Nanobody design against a DUF458 domain-containing protein

The target is a DUF458 domain-containing protein: MLKNNTIRTFNNAIISSNDFINRVKELNEEGLDIYIGTDSQVIKEKISIVTCVCFYKKGIKKNQIFYIKKRVPAKRYPTLRSRILFEAYTALEMALEMDPYINGKLTVHLDIGSDPIKCKTAKFEKELRMLVGSQGFGCEIKPNSWASSSIADKFTKS

The starting nanobody, numbered sequentially along its chain, is: QVQLQESGGGLVQAGGSLRLSCAASGGRFFFHMSAWFRQAPGKAREFAAGINPILDRTDYEDSVKGRFTISRDNAKNTMYLQMNSLKPEDTAVYYCAAVSRVFRESVRDESEYDYWGKGTQVTVSS

Here is the predicted structure of the unmutated complex.
């Protein structure tokens, strides 16, 4: 994932995969926690998917955000289920690539809701929590999944 | 480095059943697009069963359809092949295969798979 894609900072500057890995190690050593969020949007015949890596700790003023944006043919993932699983598996791919460089907790955020009446995605909660949890990562959904619902979502629309 | 390991092979009488398992070692790994391939003595390796969980697709070689079932257990991070009504023609070395990246389309295409097990022998006696 890291070597095959353009990695950008929050301000859209490009960073090499080696420089990104060094930055990950530095921020983790400074005590920031790591959150990986994915979000996708169908635009015409394409799916725009964003994976962001967010470094955050309450009380530390050195928050940083990095992202990768990809576009794939929309026909590749034609259903709500296939798009939600694509988001989750993409986040897990990033988490597995970053895990060797991290001494702390890594949490995956998913842009799904928990209310089966109000949210079309709620039926996937149990499956996705088990998928993420089986790898030893934290898992959050709406409303606590700010890395996906707020941060990644910002870049899928731009 | 991640490696796949098959288990559950052995000798069985025709009409019998076996369950093959595939697990990963040497690092963190999860199964998404995955398959079983088999190689009978003196033959090329061929597709037996495959799964793409993102697309909710399972696929089977015609000769095993209805008898074999591919599945995954996400909690155990293990892929399975349930083989029922075994025939002498099912005698082969069975290989599990998996992808390293999410963006894969064809479960049948051997070249799509980045990780391979060493194989497990299944022998079906008449």
């Amino acid at each position: 994932m890291l070597k095959n894609n353009t990695i950008r900072t929050f301000n859209n500057a490009i960073i090499s995969s080696n420089d990104f890995i060094n930055r990950v190690k530095e921020l983790n050593e400074e005590g920031l926690d790591i959150y990986i969020g994915t979000d996708s949007q169908v635009i015409k015949e394409k799916i725009s998917i964003v994976t962001c890596v967010c470094f955050y700790k309450k009380g530390i003023k050195k928050n940083q955000i990095f992202y990768i944006k990809k576009r794939v043919p929309a026909k590749r993932y034609p259903t709500l289920r296939s798009r939600i699983l694509f988001e989750a598996y993409t986040a897990l791919e990033m988490a597995l690539e970053m895990d060797p460089y991290i001494n702390g907790k890594l949490t995956v955020h998913l842009d799904i809701g928990s209310d089966p009446i109000k949210c079309k995605t709620a039926k996937f909660e149990k499956e996705l929590r088990m998928l993420v949890g089986s790898q030893g990562f934290g898992c959050e959904i709406k409303p606590n999944s700010w890395a996906s619902s707020s941060i990644a979502d910002k870049f899928t629309k731009s | 480095q991640v490696q796949l390991q098959e288990s559950g092979g052995g000798l069985v009488q025709a009409g019998g059943s076996l369950r093959l398992s595939c697990a990963a070692s040497g690092g963190r790994f999860f199964f998404h697009m995955s398959a079983w391939f088999r190689q009978a003595p003196g033959k090329a390796r061929e597709f037996a069963a495959g799964i793409n969980p993102i697309l909710d697709r399972t696929d089977y070689e015609d000769s095993v359809k209805g008898r074999f079932t591919i599945s995954r257990d996400n909690a155990k991070n293990t892929m399975y092949l349930q083989m029922n009504s075994l025939k002498p023609e099912d005698t082969a070395v069975y290989y599990c295969a998996a992808v390293s990246r999410v963006f894969r389309e064809s479960v049948r295409d051997e070249s799509e798979y980045d990780y391979w097990g060493k194989g497990t022998q299944v022998t079906v006696s008449s």

Every structure here, and every verdict on binding, comes from calculation rather than experiment.

1. We begin with Phe31Ile/Arg101Thr in the nanobody. Phe31, in CDR1, only grazes the target's Tyr89, and Arg101, in CDR3, brushes its Asn4 and Glu93. Predicted affinity is higher, so this candidate becomes the incumbent. Ile31 remains peripheral, while Thr101 hydrogen-bonds to Glu93, although framework hydrogen bonds to the target's Tyr89 and Ser134 disappear. A short hydroxyl side chain may meet Glu93 more readily than a long, flexible arginine, but either change could be responsible.

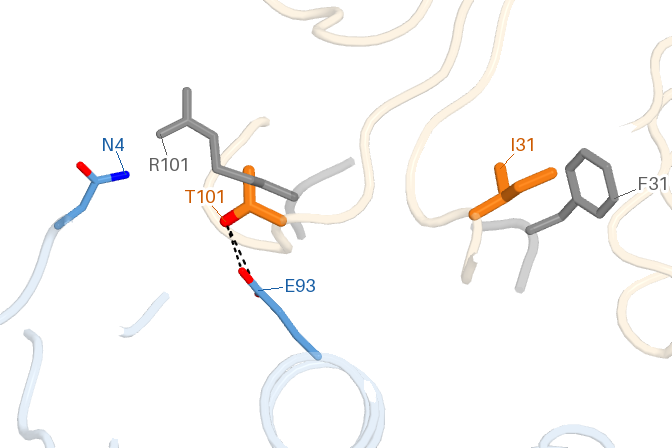
Arg101Thr and Phe31Ile are shown with target Asn4 and Glu93, with old side chains gray, new ones orange and target residues blue. Here and below, any dashes link polar atoms that lie close in one sampled model; only those that persist from model to model count as bonds in the text.

2. Thr101Gly/Glu110Pro alters CDR3, where Thr101 bonds to the target's Glu93 and Glu110 has no lasting partner. The pair is predicted to be severely damaging. No reliable binding arrangement emerges, so we have no new contacts to inspect. Glycine removes the hydroxyl and proline restricts the backbone, and either might unsettle the loop.

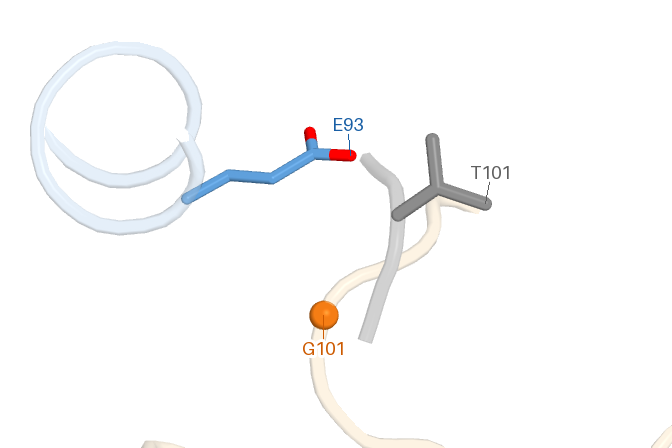
Thr101Gly is shown with target Glu93.

3. Now consider Arg28Phe/Phe30Leu/Ile54Phe. In CDR1, Arg28 forms a salt bridge with the target's Asp99, bonds to the Gln135 backbone and lies against Leu96 and Phe137, while Phe30 contacts Tyr89, Leu92, Leu96 and Gln135. Ile54, in CDR2, sits among the target's Tyr77, Ser82, Leu85, Phe86 and Tyr89. The calculation strongly disfavors this candidate and cannot place it with confidence. Phenylalanine cannot supply arginine's polar bonds, and a ring at 54 may crowd its site.

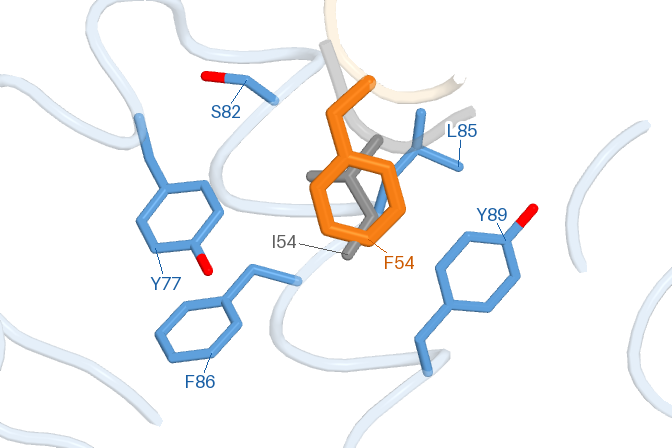
Ile54Phe is shown with target Tyr77, Ser82, Leu85, Phe86 and Tyr89.

4. Arg28Glu/Phe103Gln changes the partner of the target's Asp99, along with a CDR3 ring that rests on its Lys70, Val72 and Phe86. Predicted affinity is far lower, and the docking is uncertain. Glutamate would face Asp99 with like charge, a plausible cause, though we cannot separate it from the change at 103.

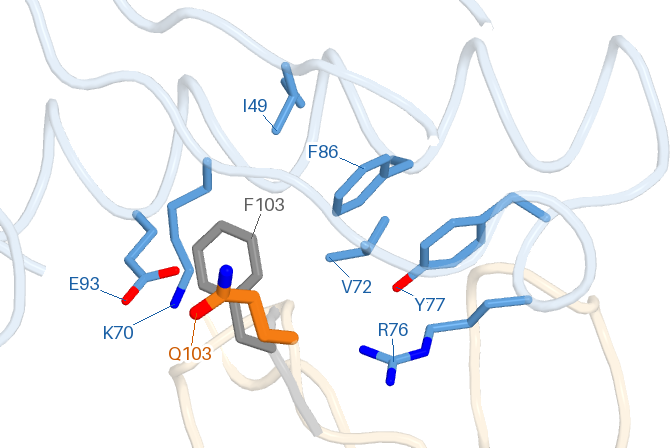
Phe103Gln, overlaid on the earlier design's pose, is shown with target Ile49, Lys70, Val72, Arg76, Tyr77, Phe86 and Glu93.

5. With Ile54Tyr/Phe103Met, we replace the isoleucine nestled by the target's Leu85, Phe86 and Tyr89, and the ring against its Lys70, Val72 and Phe86. The calculation goes heavily against the pair. Again there is no dependable model of the complex. As with phenylalanine, an aromatic ring at 54 may be too large, but the methionine could also contribute.

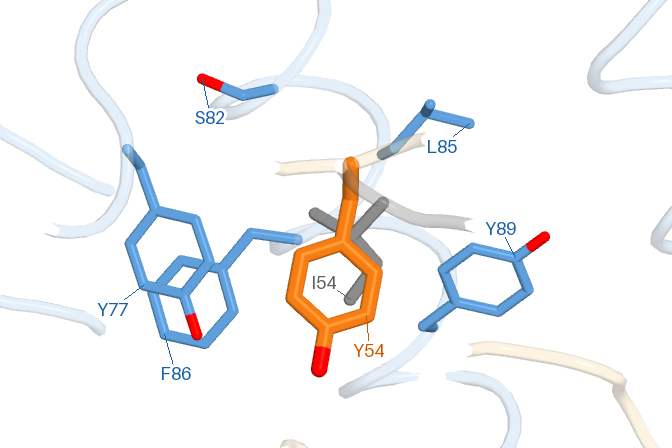
Ile54Tyr is shown with target Tyr77, Ser82, Leu85, Phe86 and Tyr89.

6. Thr101Gly/Phe103Tyr takes away the hydroxyl that bonds to the target's Glu93 and adds one to the ring beside its Lys70, Val72 and Phe86. This is predicted to be very damaging, and no convincing complex forms. Gly101 is shared with candidate 2, which suggests that this position needs a side chain, without clearing Tyr103.

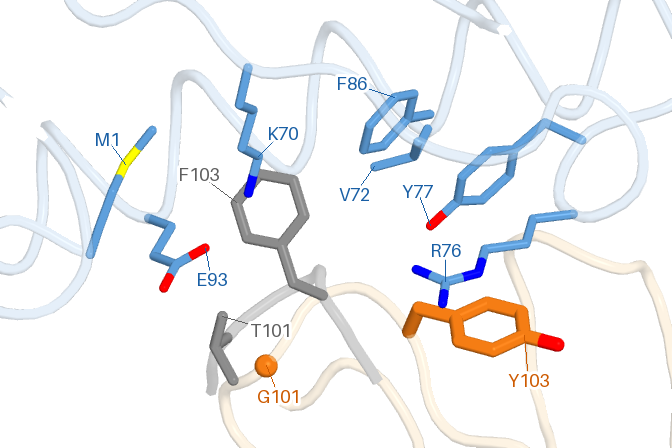
Phe103Tyr and Thr101Gly are shown with target Met1, Lys70, Val72, Arg76, Tyr77, Phe86 and Glu93.

7. Thr101Tyr/Phe103Asp revisits the same positions, one bonded to the target's Glu93, the other lying on its Lys70, Val72 and Phe86. The pair is predicted to be advantageous and gives us a new incumbent. Tyr101 rests against Glu93, and Asp103 trades the ring's packing for a backbone hydrogen bond with the target's Arg76. Elsewhere, the nanobody's Phe29 and Asn74 gain contacts with Gln135 and Leu131, while Arg28 leaves Leu96 and Ile54 leaves Ser82. An acid may suit the positive neighborhood of Lys70 and Arg76.

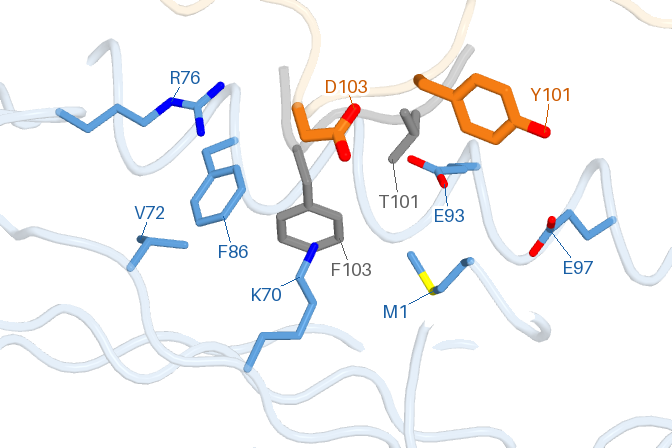
Phe103Asp and Thr101Tyr are shown with target Met1, Lys70, Val72, Arg76, Phe86, Glu93 and Glu97.

8. Next comes Phe30Ile/Tyr101Thr. Phe30 now spans the target's Tyr89, Leu92, Glu93, Leu96 and Gln135, and Tyr101 lies on Glu93. The changes are predicted to be tolerated, with no clear gain, so the incumbent stays. Ile30 keeps those partners except Glu93, which Thr101 still touches. It seems that another sizeable hydrophobe can serve at 30 and that 101 does not need a ring.

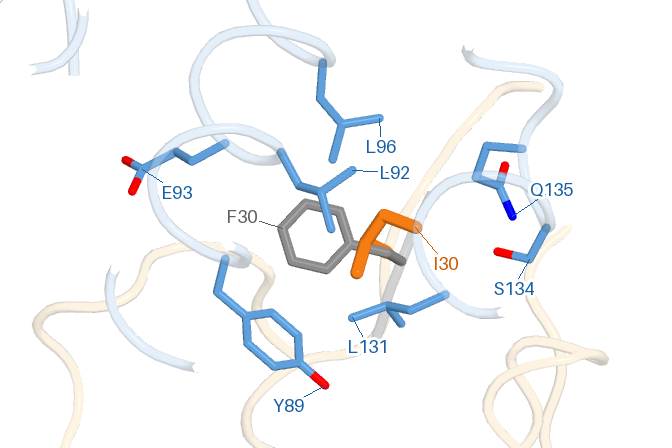
Phe30Ile is shown with target Tyr89, Leu92, Glu93, Leu96, Leu131, Ser134 and Gln135.

9. Phe30Ile/Tyr101His/Asp103Tyr changes those same two residues, together with the aspartate that has a backbone hydrogen bond with the target's Arg76. Predicted affinity is lower. Yet Ile30 reaches the target's Leu131, His101 hydrogen-bonds to Glu93, and Tyr103 lies against Lys70 and Phe86. Since Ile30 was accommodated in candidate 8, suspicion falls on the histidine or on the loss of negative charge at 103.

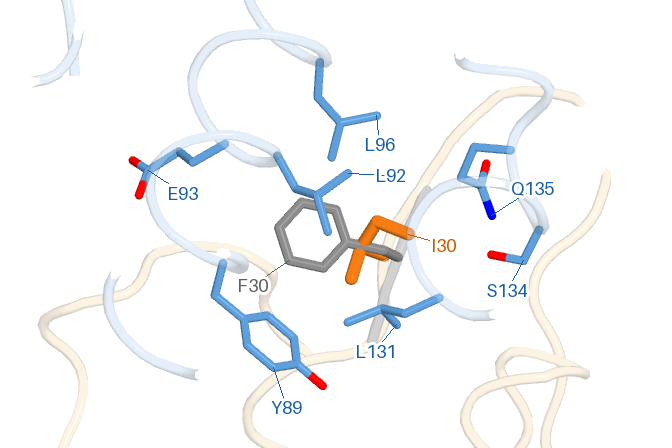
Phe30Ile is shown with target Tyr89, Leu92, Glu93, Leu96, Leu131, Ser134 and Gln135.

10. In Leu55Val/Tyr101Thr/Glu105Thr, the outgoing Leu55 of CDR2 touches the target's Arg76 and Tyr77, Tyr101 touches Glu93, and Glu105 of CDR3 forms a salt bridge with Arg76. The calculation favors this candidate, and we carry it forward. Val55 keeps Tyr77, Thr101 keeps Glu93, and Thr105 leans on Arg76. The nanobody's Asp56 gains a salt bridge with the target's Arg81 and Ile54 regains Ser82, though Phe29 loses its bond to Gln135. Shorter side chains may let CDR2 settle more closely.

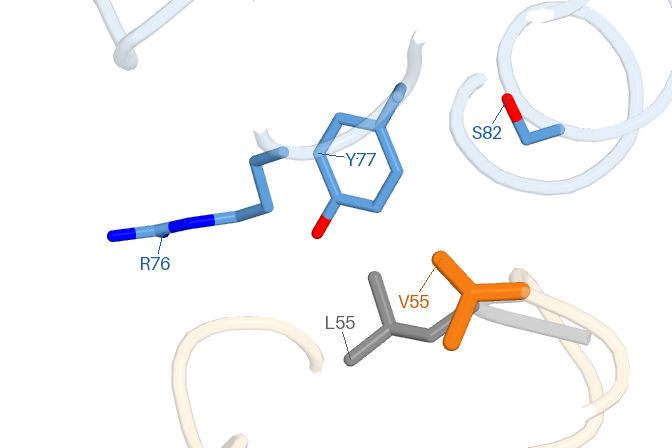
Leu55Val is shown with target Arg76, Tyr77 and Ser82.

11. Take His32Ser/Asp103Tyr. His32, in CDR1, rests on the target's Tyr89, and in this incumbent Asp103 forms a salt bridge with its Lys70. Predicted affinity drops sharply. Ser32 scarcely reaches Tyr89, while Tyr103 covers Lys70, Val72 and Phe86. The nanobody's Thr101 gains a hydrogen bond to Glu93 and Val102 reaches Thr90, but Ile54 loses Ser82. The added contacts apparently cannot offset losing the histidine ring, the charge pair, or both.

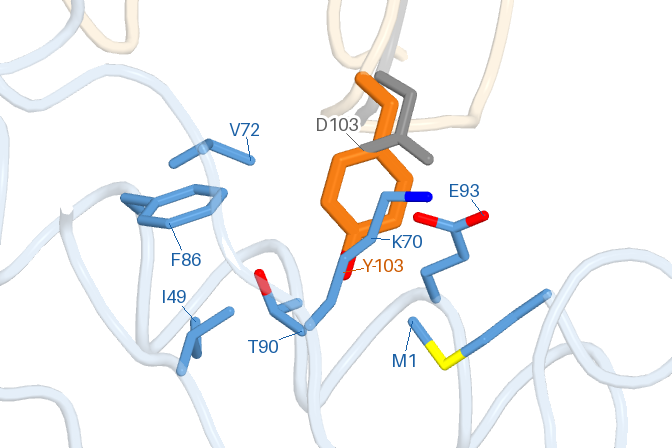
Asp103Tyr is shown with target Met1, Ile49, Lys70, Val72, Phe86, Thr90 and Glu93.

12. Arg28Lys/Ile54Leu makes two conservative changes. Arg28 pairs with the target's Asp99, touches Leu96 and Phe137, and bonds to the backbone of Gln135 and Gly136; Ile54 occupies the site between Tyr77 and Tyr89. The calculation disfavors the pair. Lys28 keeps the salt bridge and Phe137 but loses Leu96 and the backbone bonds, and Leu54 loses Ser82. Charge alone may not replace arginine's broad hydrogen-bonding group, and branching may matter at 54.

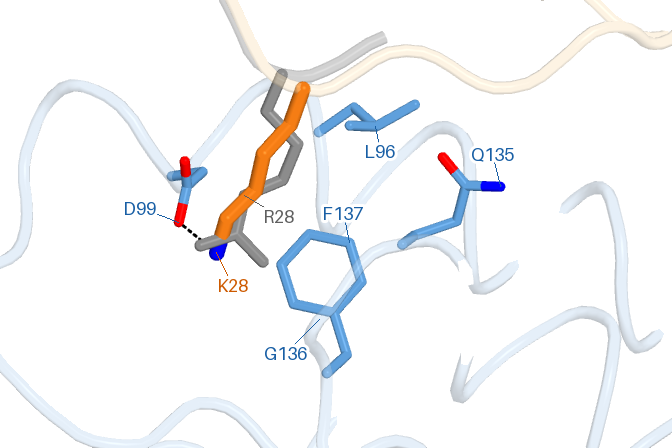
Arg28Lys is shown with target Leu96, Asp99, Gln135, Gly136 and Phe137.

13. We turn to Ile31Val/Ile54Val/Val55Glu. Ile31 skims the target's Tyr89, Ile54 fills its site by Ser82, Leu85 and Phe86, and Val55 lies on Tyr77. The set is predicted to be highly damaging. Val31 stays marginal, Val54 loses Ser82, and Glu55 only brushes Arg76 and Tyr77. The salt bridge from the nanobody's Asp56 to Arg81 also goes. Reduced hydrophobic packing by CDR2 is a likely explanation.

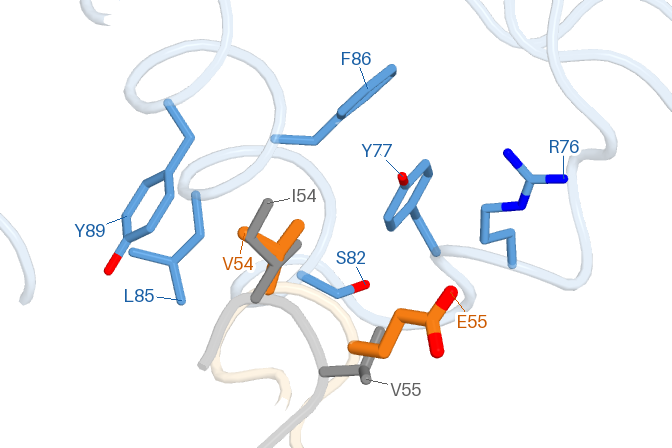
Ile54Val and Val55Glu are shown with target Arg76, Tyr77, Ser82, Leu85, Phe86 and Tyr89.

14. His32Ser/Pro53Val/Thr101Gly changes all three loops. His32 and CDR2's Pro53 both press on the target's Tyr89, and Thr101 on its Glu93. Predicted affinity is much lower. Ser32 has no stable partner, Val53 just grazes Leu85 and Tyr89, and Gly101 hardly meets Glu93, although the nanobody's Phe29 and Val102 gain backbone hydrogen bonds. Ser32 and Gly101 both appeared in earlier disfavored candidates, so they are likelier causes than the valine.

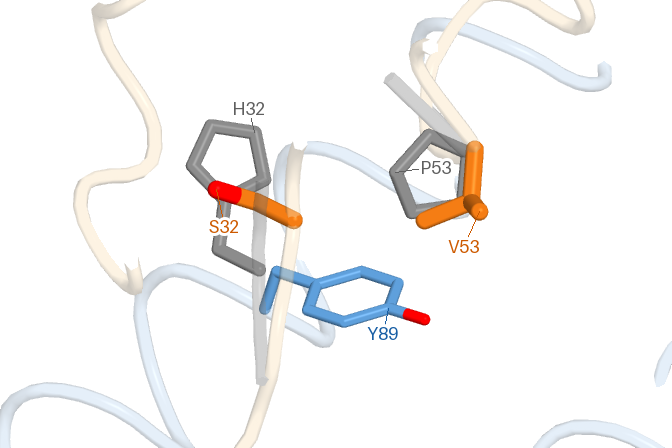
Pro53Val and His32Ser are shown with target Tyr89.

15. Now we have Ile54Arg/Ser100Arg/Asp103Met. Ile54 sits in its largely hydrophobic site, Ser100 of CDR3 lightly touches the target's Glu93 and Leu96, and Asp103 pairs with its Lys70. The calculation strongly disfavors the set and finds no trustworthy placement. Burying a long, charged arginine beside Leu85 and Phe86 would probably be costly, though the other changes may share the blame.

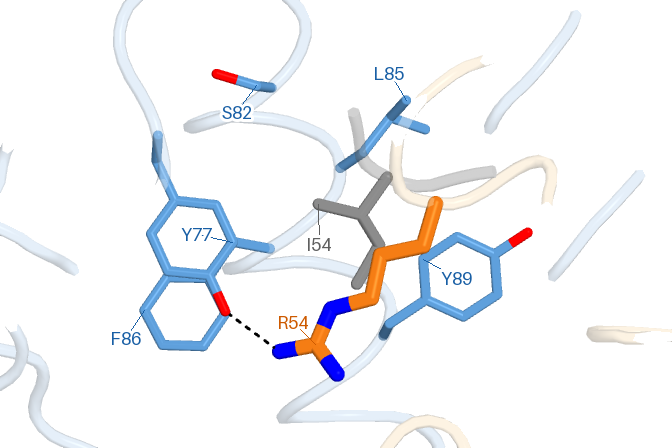
Ile54Arg is shown with target Tyr77, Ser82, Leu85, Phe86 and Tyr89.

16. In Phe29Gly/Ile31Phe/Asp103Gly, CDR1's Phe29 starts with only glancing contact with the target's Leu96 and Gln135, Ile31 skims Tyr89, and Asp103 pairs with Lys70. Predicted affinity is essentially unchanged, and we keep the incumbent. Gly29 makes a backbone hydrogen bond with Gln135, Phe31 stays peripheral, and Gly103 has no regular partner. The Lys70 salt bridge thus looks dispensable here, unless the CDR1 changes compensate for it.

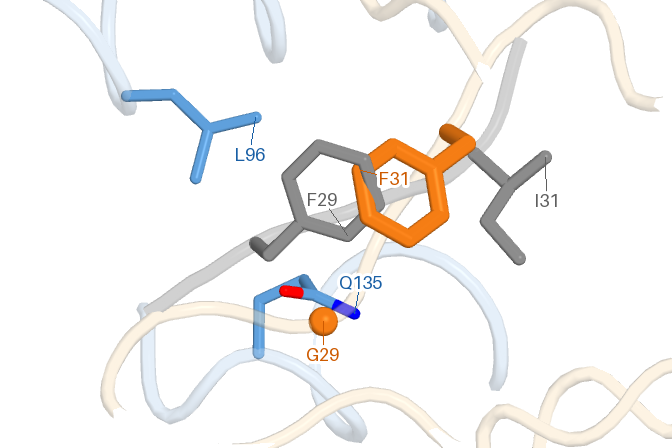
Ile31Phe and Phe29Gly are shown with target Leu96 and Gln135.

17. Ile31Trp/Pro53Val changes two neighbors of the target's Tyr89: Ile31 grazes it and Pro53 rests against it. The pair is predicted to be advantageous and becomes the incumbent. Trp31 still only grazes Tyr89, and Val53 takes over the proline's contact. The nanobody's Phe30 leaves Tyr89 and gains Phe137, while Asp56 loses Arg81. The contacts offer no clear explanation, though the loops may sit a little differently.

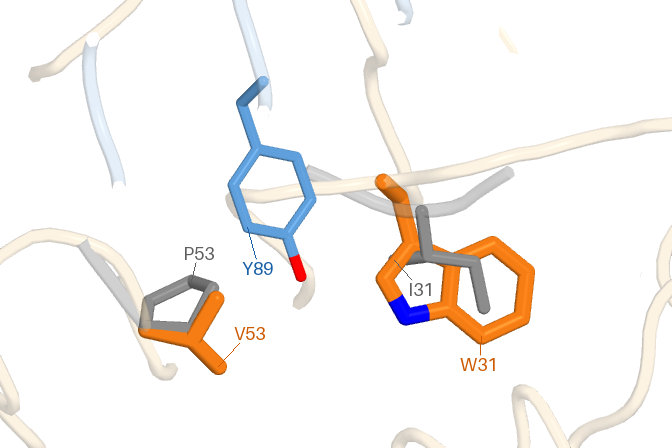
Pro53Val and Ile31Trp are shown with target Tyr89.

18. Consider Phe30Asn/Val102His. Phe30 sits among the target's Leu92, Leu96, Leu131, Gln135 and Phe137, while CDR3's Val102 touches Phe86 and Tyr89 and has a backbone hydrogen bond with Glu93. Predicted affinity falls steeply. His102 keeps those contacts and adds hydrogen bonds to Thr90 and Glu93, but Asn30 abandons the hydrophobic patch and touches only Tyr89. Since isoleucine was tolerated at 30, lost hydrophobic burial is the likely cause.

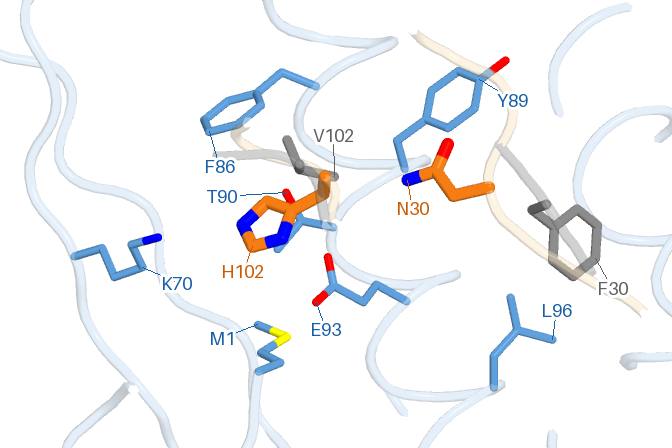
Val102His and Phe30Asn are shown with target Met1, Lys70, Phe86, Tyr89, Thr90, Glu93 and Leu96.

The best design overall is candidate 17, carrying Phe31Trp/Pro53Val/Leu55Val/Arg101Thr/Phe103Asp/Glu105Thr relative to the start. Its interface is confidently modelled, and its predicted affinity is far higher than the starting nanobody's. Its sequence is: QVQLQESGGGLVQAGGSLRLSCAASGGRFFWHMSAWFRQAPGKAREFAAGINVIVDRTDYEDSVKGRFTISRDNAKNTMYLQMNSLKPEDTAVYYCAAVSTVDRTSVRDESEYDYWGKGTQVTVSS

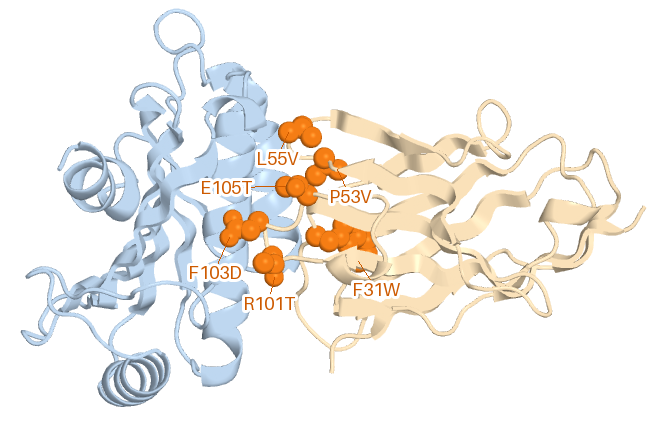
The whole final complex is shown with the target pale blue, the nanobody pale orange and side chains that differ from the start as orange spheres.

So what does this target want? Remembering that no change was tested alone, the predictions favor hydrophobic cover of the helical face around its Phe86 and Tyr89. That means isoleucine at nanobody position 54, supported by valines at 53, 55 and 102 and by His32. They also favor a sizeable hydrophobe at 30, against the target's Leu92, Leu96, Leu131 and Phe137, and arginine at 28 to engage both Asp99 and the Gln135 backbone. At 101, threonine or tyrosine serves against the target's Glu93. At 103, aspartate suits the target's Lys70, although glycine appears tolerable. Position 31 accepts varied hydrophobes.

The predictions argue against replacing Arg28 or Ile54, even conservatively, and against asparagine at 30, serine at 32, glutamate at 55, glycine at 101 and tyrosine at 103. Extra hydrogen bonds at the edges do not appear to make up for lost hydrophobic packing.